Side-chain changes in a minibinder against a Myxococcota L,D-transpeptidase

The target is an L,D-transpeptidase from Myxococcota.

Target sequence: MKRLFSGLLFGCIILGFAGPAPAAATSGEAAPKIRLVVSKGKHEMTLYEGEQKGETFKVALGPGGAGHKHREGDKVTPVGRYHIIAKQASQDFRTFLRLDYPNAEDRKRFAELKKAGALPKGATIGGDIGIHGAPRAPEWKDVHKKYDWTWGCVALDDQEIDRLAKKVPVGTVVDIED

Starting minibinder sequence: MTTKEKILKTLEKAAKVRPSKAAAYFLYLYLKDKFGNDDEDRYEFEYEFWENDDGSTGWEFYASGPDSFRFRSERR

Folding the sequences together gives this model.
């Protein structure tokens, strides 16, 4: 049986317009889209709610430096537009917010590099890129961001990943820039 | 405590948890930073990491210094 409208929430009130505006979307208070922006050069990730700048997190990254990730094992945190595709508990990292690396641009670049002979023999494009918590050893939880240790992921503190995971839905855009 | 004993204590604590590949690399960076700059008790580190078919993981650290040693752990 369908849920019936026990409330009148949609009755919020197109009537409040008094005017003729039956579908005035902007006054409908559309929830601001959440987007994450990682600056690799700053070692920061910023949450945006629409155009409103929210929390900025210090992050640890992979040690592979600037530019696009080209292959498994290069330890580069990828540059590009990604999306959170799963939220998973992680034995190793508290919570793992999985990204859709490799995206179409990554796959195209990998194919071009392979054709050009610019990849090690047997190279694969890689995967398992995400945003996650700290390493599990107790002494390391407060210091891990001193080092770029992640092999390409974006690492937060455990309390930060917990807070972030509650706020960002699957589908959230993650833009990773140099 | 000697520098060797401090390193061993660190490795013993790390051995209490199952390592990931990235966490083993973090431990390597941490050891180098913490113990690789002592003028009289300097240690240099190398390590290996592996995964087994049953899902267990392991590492082995090689510490070269005034009293060289290795330390190995493997956990499910």
């Amino acid at each position: 049986m369908k849920r019936l409208f026990s409330g009148l929430l949609f009755g919020c009130i197109i009537l409040g317009f008094a005017g003729p505006a039956p579908a005035a979307a902007t006054s409908g208070e559309a929830a601001p889209k959440i987007r994450l922006v990682v600056s690799k050069g700053k070692h920061e990730m910023t949450l945006y709610e629409g155009e409103q700048k929210g929390e900025t997190f210090k992050v640890a990254l992979g040690p592979g430096g600037a530019g696009h990730k080209h292959r498994e094992g290069d330890k580069v945190t990828p540059v590009g537009r990604y999306h959170i595709i799963a939220k998973q508990a992680s034995q190793d990292f508290r919570t793992f917010l999985r990204l859709d690396y490799p995206n179409a641009e990554d796959r195209k670049r990998f194919a071009e590099l392979k054709k050009a002979g610019a990849l090690p023999k047997g190279a694969t494009i890689g995967g398992d890129i995400g945003i996650h918590g700290a390493p599990r050893a107790p002494e390391w939880k407060d210091v891990h961001k001193k080092y770029d240790w992640t092999w390409g992921c974006v690492a937060l503190d455990d309390q930060e990943i917990d807070r972030l995971a509650k706020k960002v839905p699957v589908g959230t855009v993650v833009d990773i820039e140099d | 405590m000697t520098t060797k004993e401090k390193i061993l204590k660190t490795l013993e604590k790390a051995a209490k948890v199952r390592p990931s590949k990235a966490a083993a690399y973090f431990l390597y960076l941490y050891l180098k930073d913490k113990f690789g700059n002592d003028d009289e008790d300097r240690y240099e580190f190398e390590y290996e990491f592996w995964e087994n078919d049953d899902g267990s993981t392991g590492w082995e650290f090689y510490a070269s210094g005034p009293d060289s040693f290795r330390f190995r752990s493997e956990r499910r």

All structures and all effects on binding described here are computed predictions, not measurements.

In round 1, changing binder lysine 21 to arginine is predicted to be neutral for binding. This residue, in the second helix, rests against target Trp151 in both forms, which suggests that either long, positively charged side chain can lie along the ring. The starting design remains the parent sequence, the best so far and the basis for the next change.

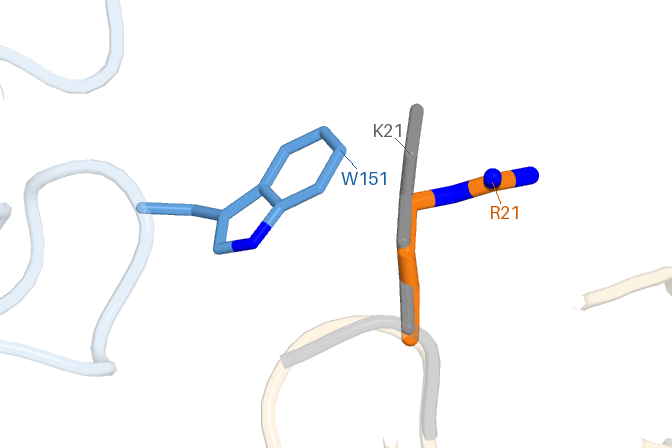
Binder lysine 21 to arginine beside target Trp151, with the old side chain gray, the new one orange and target residues blue. Only one of the repeated predictions is pictured each time, with dashes for its possible hydrogen bonds; the text goes by what most predictions agree on, which may be fewer bonds.

In round 2, the alanine 14 to histidine form is predicted to perform far worse than the parent sequence. Ala14, in the binder's first helix, touches target Trp140, whereas the variant has no reliable bound position. An imidazole ring may be too large for the space the methyl group fills. Alanine stays.

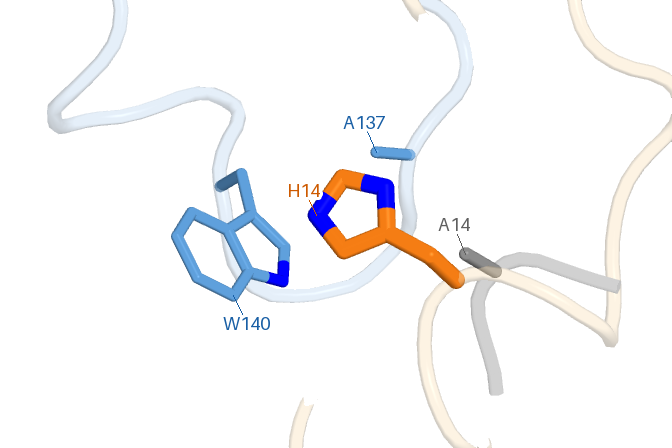
Binder alanine 14 to histidine, with target Ala137 and Trp140.

In round 3, the binder bearing arginine 18 to glutamine and leucine 29 to glutamate is expected to engage the target far less tightly than the parent sequence. In the parent, loop residue Arg18 forms a salt bridge with target Asp92, and Leu29 in the second helix lies against target Tyr147 and Trp149. The variant cannot be placed with confidence and is dropped. The lost charge pair, the carboxylate on an aromatic surface, or both could be responsible.

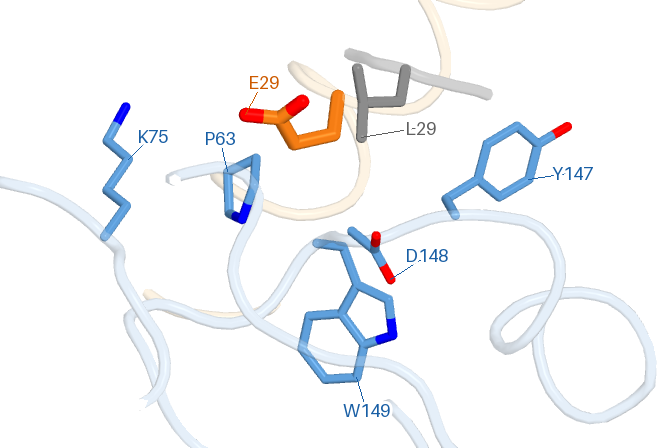
Binder leucine 29 to glutamate, with target Pro63, Lys75, Tyr147 and Trp149.

In round 4, lysine 13 to alanine together with alanine 22 to leucine is predicted to be strongly unfavorable for binding. Binder Lys13, in the first helix, makes a salt bridge with target Glu139, while Ala22 in the second helix meets target Trp149. No dependable complex emerges for the variant, and the effect of removing the charge cannot be separated from that of adding leucine. Neither change is kept.

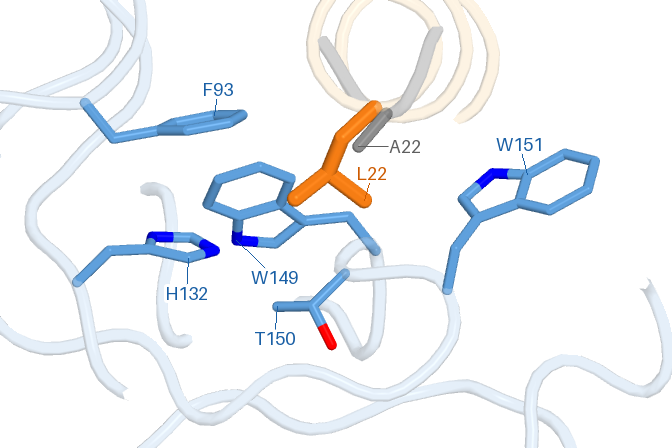
Binder alanine 22 to leucine, overlaid on the parent's pose, with target Phe93, His132, Trp149 and Trp151.

In round 5, the form with lysine 21 to arginine and leucine 29 to histidine is computed to perform far worse than the parent sequence. The parent uses these positions to touch target Trp151 and the Tyr147 and Trp149 pair, respectively, but the variant's placement is uncertain. Because Arg21 alone is neutral, histidine is the likelier cause, perhaps because its polar ring covers the aromatic patch less well than leucine. The parent stands.

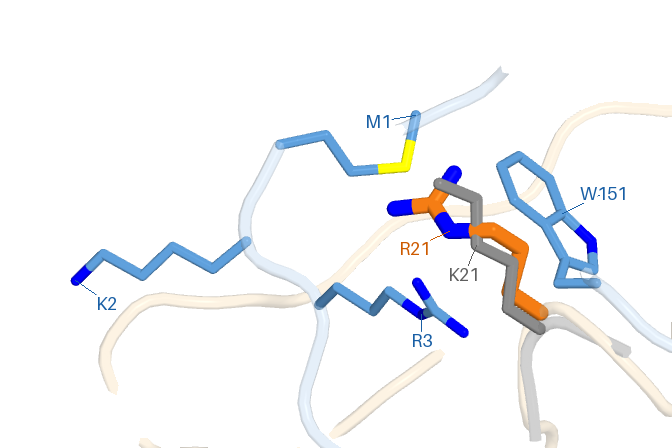
Binder lysine 21 to arginine, with target Met1, Lys2, Arg3 and Trp151.

In round 6, the binder bearing tyrosine 25 to alanine is predicted to hold the target far less tightly than the parent sequence. From the second helix, Tyr25 spans target Pro63, Trp149 and Trp151, and without it no convincing binding mode is found. A methyl group probably cannot replace the broad ring surface that suits proline and tryptophan. Tyrosine is retained.

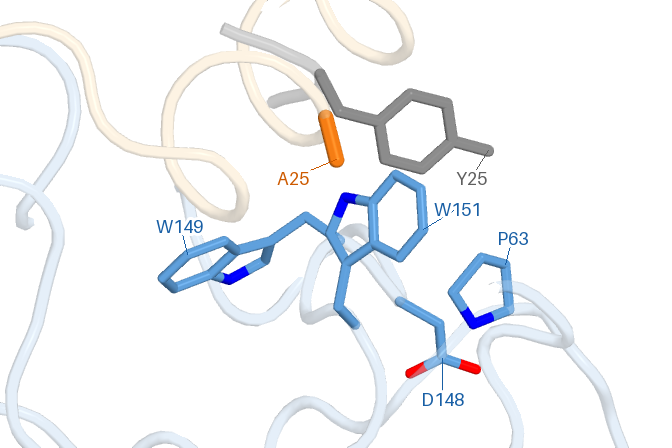
Binder tyrosine 25 to alanine, with target Pro63, Trp149 and Trp151.

In round 7, alanine 22 to leucine on its own is predicted to be strongly unfavorable. Binder Ala22 sits against target Trp149, while the leucine variant has no trustworthy pose and is discarded. Leucine's branched, nonpolar end may fit this site poorly. This change is enough to account for round 4, which leaves the importance of binder Lys13 unresolved.

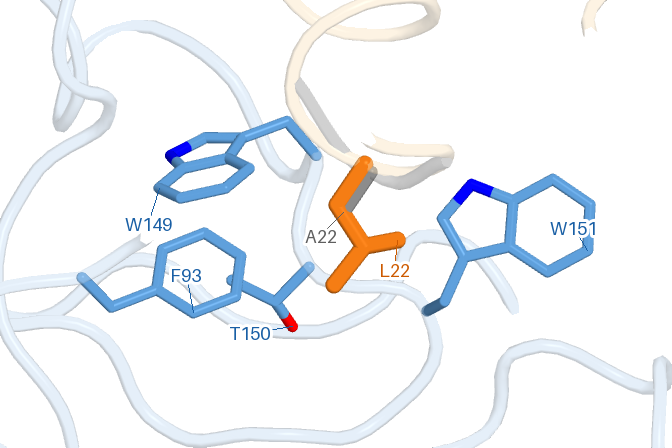
Binder alanine 22 to leucine, overlaid on the parent's pose, with target Phe93, Trp149, Thr150 and Trp151.

In round 8, the form with arginine 18 to asparagine and phenylalanine 26 to tyrosine is expected to perform far worse than the parent sequence. Binder Arg18 pairs with target Asp92, and Phe26 in the second helix nests among target Pro135, Trp140, His144, Tyr147 and Trp149. The variant's contacts cannot be assigned reliably. Burying a hydroxyl in that pocket could be costly, as could losing the salt bridge, and both changes are set aside.

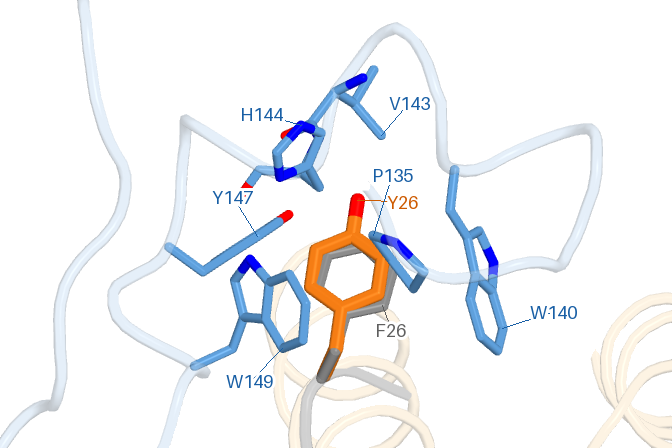
Binder phenylalanine 26 to tyrosine, overlaid on the parent's pose, with target Pro135, Trp140, His144, Tyr147 and Trp149.

In round 9, the binder bearing lysine 13 to arginine and tyrosine 25 to lysine is predicted to engage far less tightly than the parent sequence. It has no well-defined position on the target and is not kept. Arginine could in principle preserve the salt bridge to target Glu139, whereas lysine removes the ring that covers target Pro63, Trp149 and Trp151. Loss of that ring would agree with round 6, although neither change is tested alone.

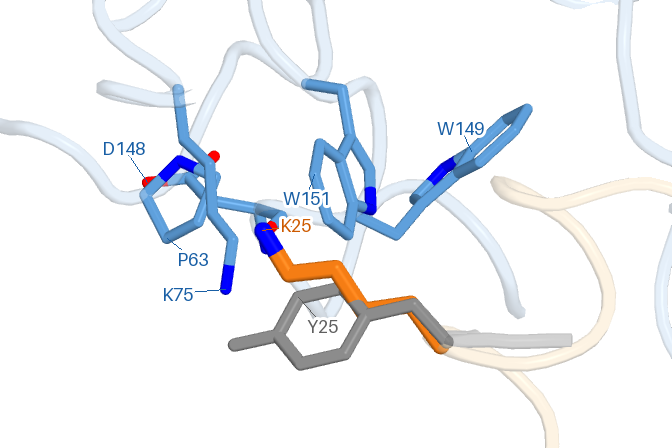
Binder tyrosine 25 to lysine, overlaid on the parent's pose, with target Pro63, Lys75, Trp149 and Trp151.

In round 10, leucine 27 to lysine is computed to be unfavorable for binding. Leu27, in the binder's second helix, leans on target Trp140, but lysine makes no lasting contact with the target. The cost plausibly comes from losing nonpolar cover for the tryptophan. Leucine remains.

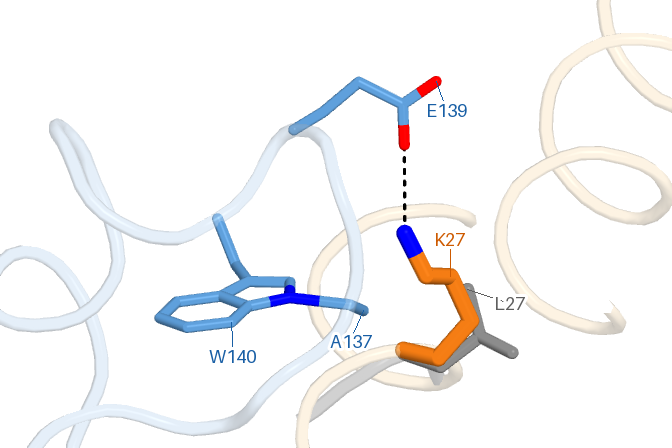
Binder leucine 27 to lysine, with target Ala137, Glu139 and Trp140.

In round 11, the alanine 22 to glutamate form is predicted to perform better than the parent sequence. Alanine reaches only target Trp149, whereas glutamate also meets target Phe93 and Trp151. Size alone therefore does not explain the leucine result. Glutamate's unbranched stem may slip between the rings while its charged tip stays near solvent. This variant becomes the parent sequence.

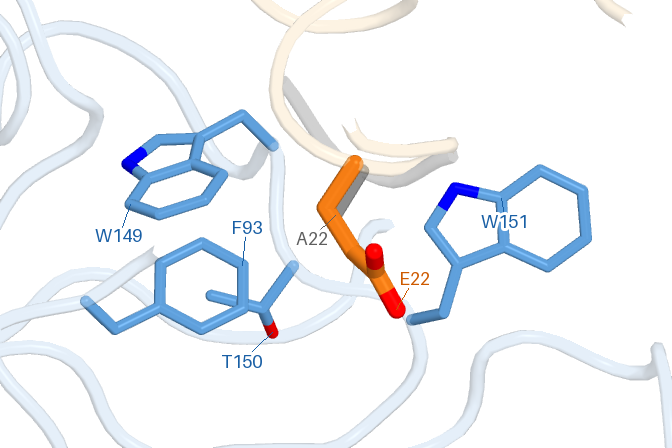
Binder alanine 22 to glutamate, with target Phe93, Trp149 and Trp151.

In round 12, the binder bearing tyrosine 30 to valine is expected to engage the target more tightly than the parent sequence. Valine keeps this second-helix position's contact with target Tyr147 and adds target Trp140, while binder Phe26 gains a contact with target Ala137. The compact nonpolar side chain may let the helix settle more snugly against the target loop. Val30 is carried forward with Glu22.

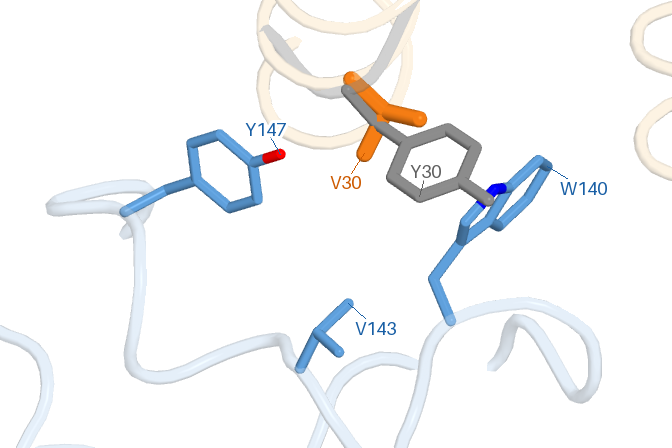
Binder tyrosine 30 to valine, with target Trp140, Val143 and Tyr147.

In round 13, serine 20 to asparagine together with lysine 21 to arginine is predicted to be favorable for binding. In the binder's loop, Ser20 touches target Asp92, and asparagine adds a hydrogen bond to it. Position 21 stays against target Trp151. Binder Arg18 now lies near target Arg136, a potentially repulsive pairing. The hydrogen bond is a plausible source of the gain, since Arg21 is neutral in round 1, but Asn20 is not tested alone. Both changes enter the parent sequence.

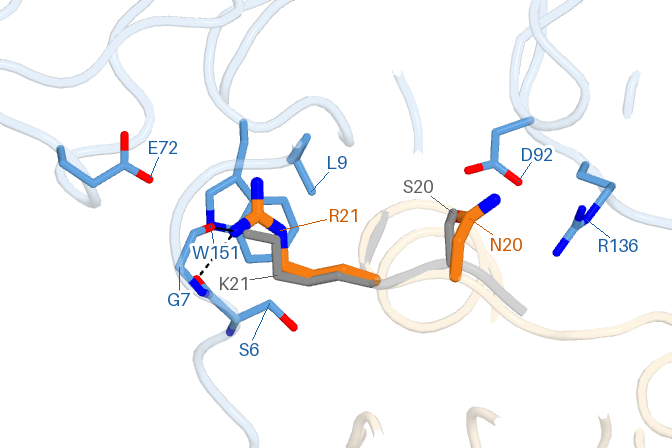
Binder serine 20 to asparagine and lysine 21 to arginine, with the old binder overlaid on the new pose and target residues including Glu72, Asp92, Arg136 and Trp151.

In round 14, the phenylalanine 71 to tyrosine form is predicted to perform on a par with the parent sequence. Neither side chain at this position in the binder's third strand keeps contact with the target, which probably explains why the hydroxyl matters little. Phenylalanine stays.

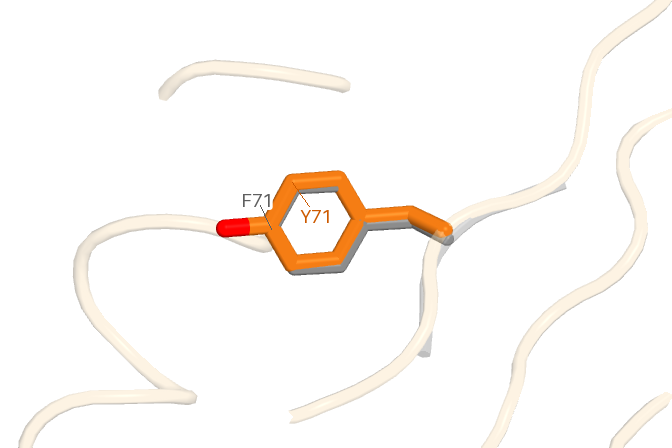
Binder phenylalanine 71 to tyrosine, with no target residue near enough to draw.

In round 15, the binder bearing tyrosine 25 to glutamine and leucine 29 to phenylalanine is predicted to engage far less tightly than the parent sequence. Gln25 still touches target Pro63, Trp149 and Trp151, and it adds hydrogen bonds to target Lys75 and the backbone of Trp149 and Thr150. Phe29 keeps target Tyr147 and Trp149 and also reaches Pro63.

The binder shifts as well. Its Val17 leaves target Pro138, and its Asn20 loses the hydrogen bond to target Asp92 while meeting Phe93. Binder Arg18 moves away from target Arg136 to touch Gln91 and pair with Asp92. These contacts do not readily explain so large a decline, although it agrees with the other rounds that remove the Tyr25 ring. Neither change is kept.

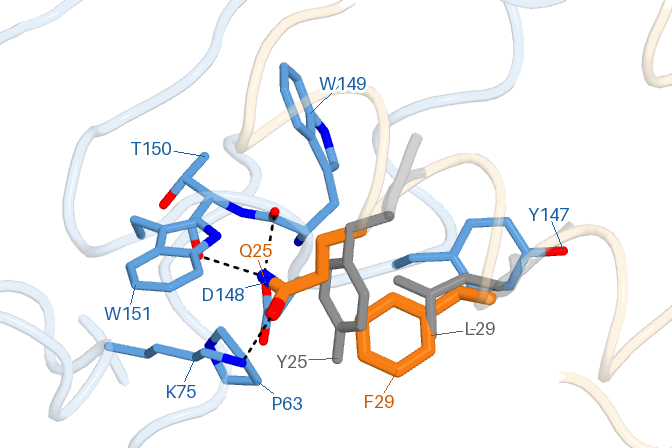
Binder tyrosine 25 to glutamine and leucine 29 to phenylalanine, with target Pro63, Lys75, Tyr147, Trp149, Thr150 and Trp151.

The best design overall comes from round 13 and carries serine 20 to asparagine, lysine 21 to arginine, alanine 22 to glutamate and tyrosine 30 to valine. It is predicted to bind far better than the starting design, and its interface is modelled with confidence.

Final sequence: MTTKEKILKTLEKAAKVRPNREAAYFLYLVLKDKFGNDDEDRYEFEYEFWENDDGSTGWEFYASGPDSFRFRSERR

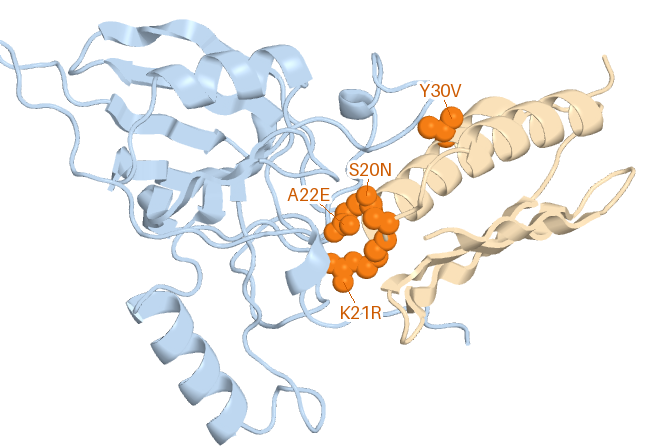
The whole final complex, with the target pale blue, the binder pale orange and the side chains that differ from the start as orange spheres.

The predictions favor a binder whose second helix fits closely against the target's aromatic residues Trp140, Tyr147, Trp149 and Trp151. On the binder, they favor keeping Tyr25 and Leu27, with glutamate at 22, a compact nonpolar residue at 30 and a small one at 14 in the neighboring helix. Binder Phe26 and Leu29 are central to the modelled packing, although they are only ever changed alongside other positions. At the edges, the favored design has Asn20 hydrogen-bonded to target Asp92, a long basic side chain at 21, and salt bridges from binder Lys13 and Asp33 to target Glu139 and Lys146. Its first strand also meets target Lys2 to Leu4, a contact that no round probes.

The predictions disfavor histidine at binder position 14, leucine at 22, lysine at 27 and loss of the ring at 25. Less certainly, they argue against replacing Arg18, Phe26 or Leu29. Additional hydrogen bonds do not by themselves ensure better predicted binding, and every improvement here leaves binder Tyr25, Phe26 and Leu29 in place.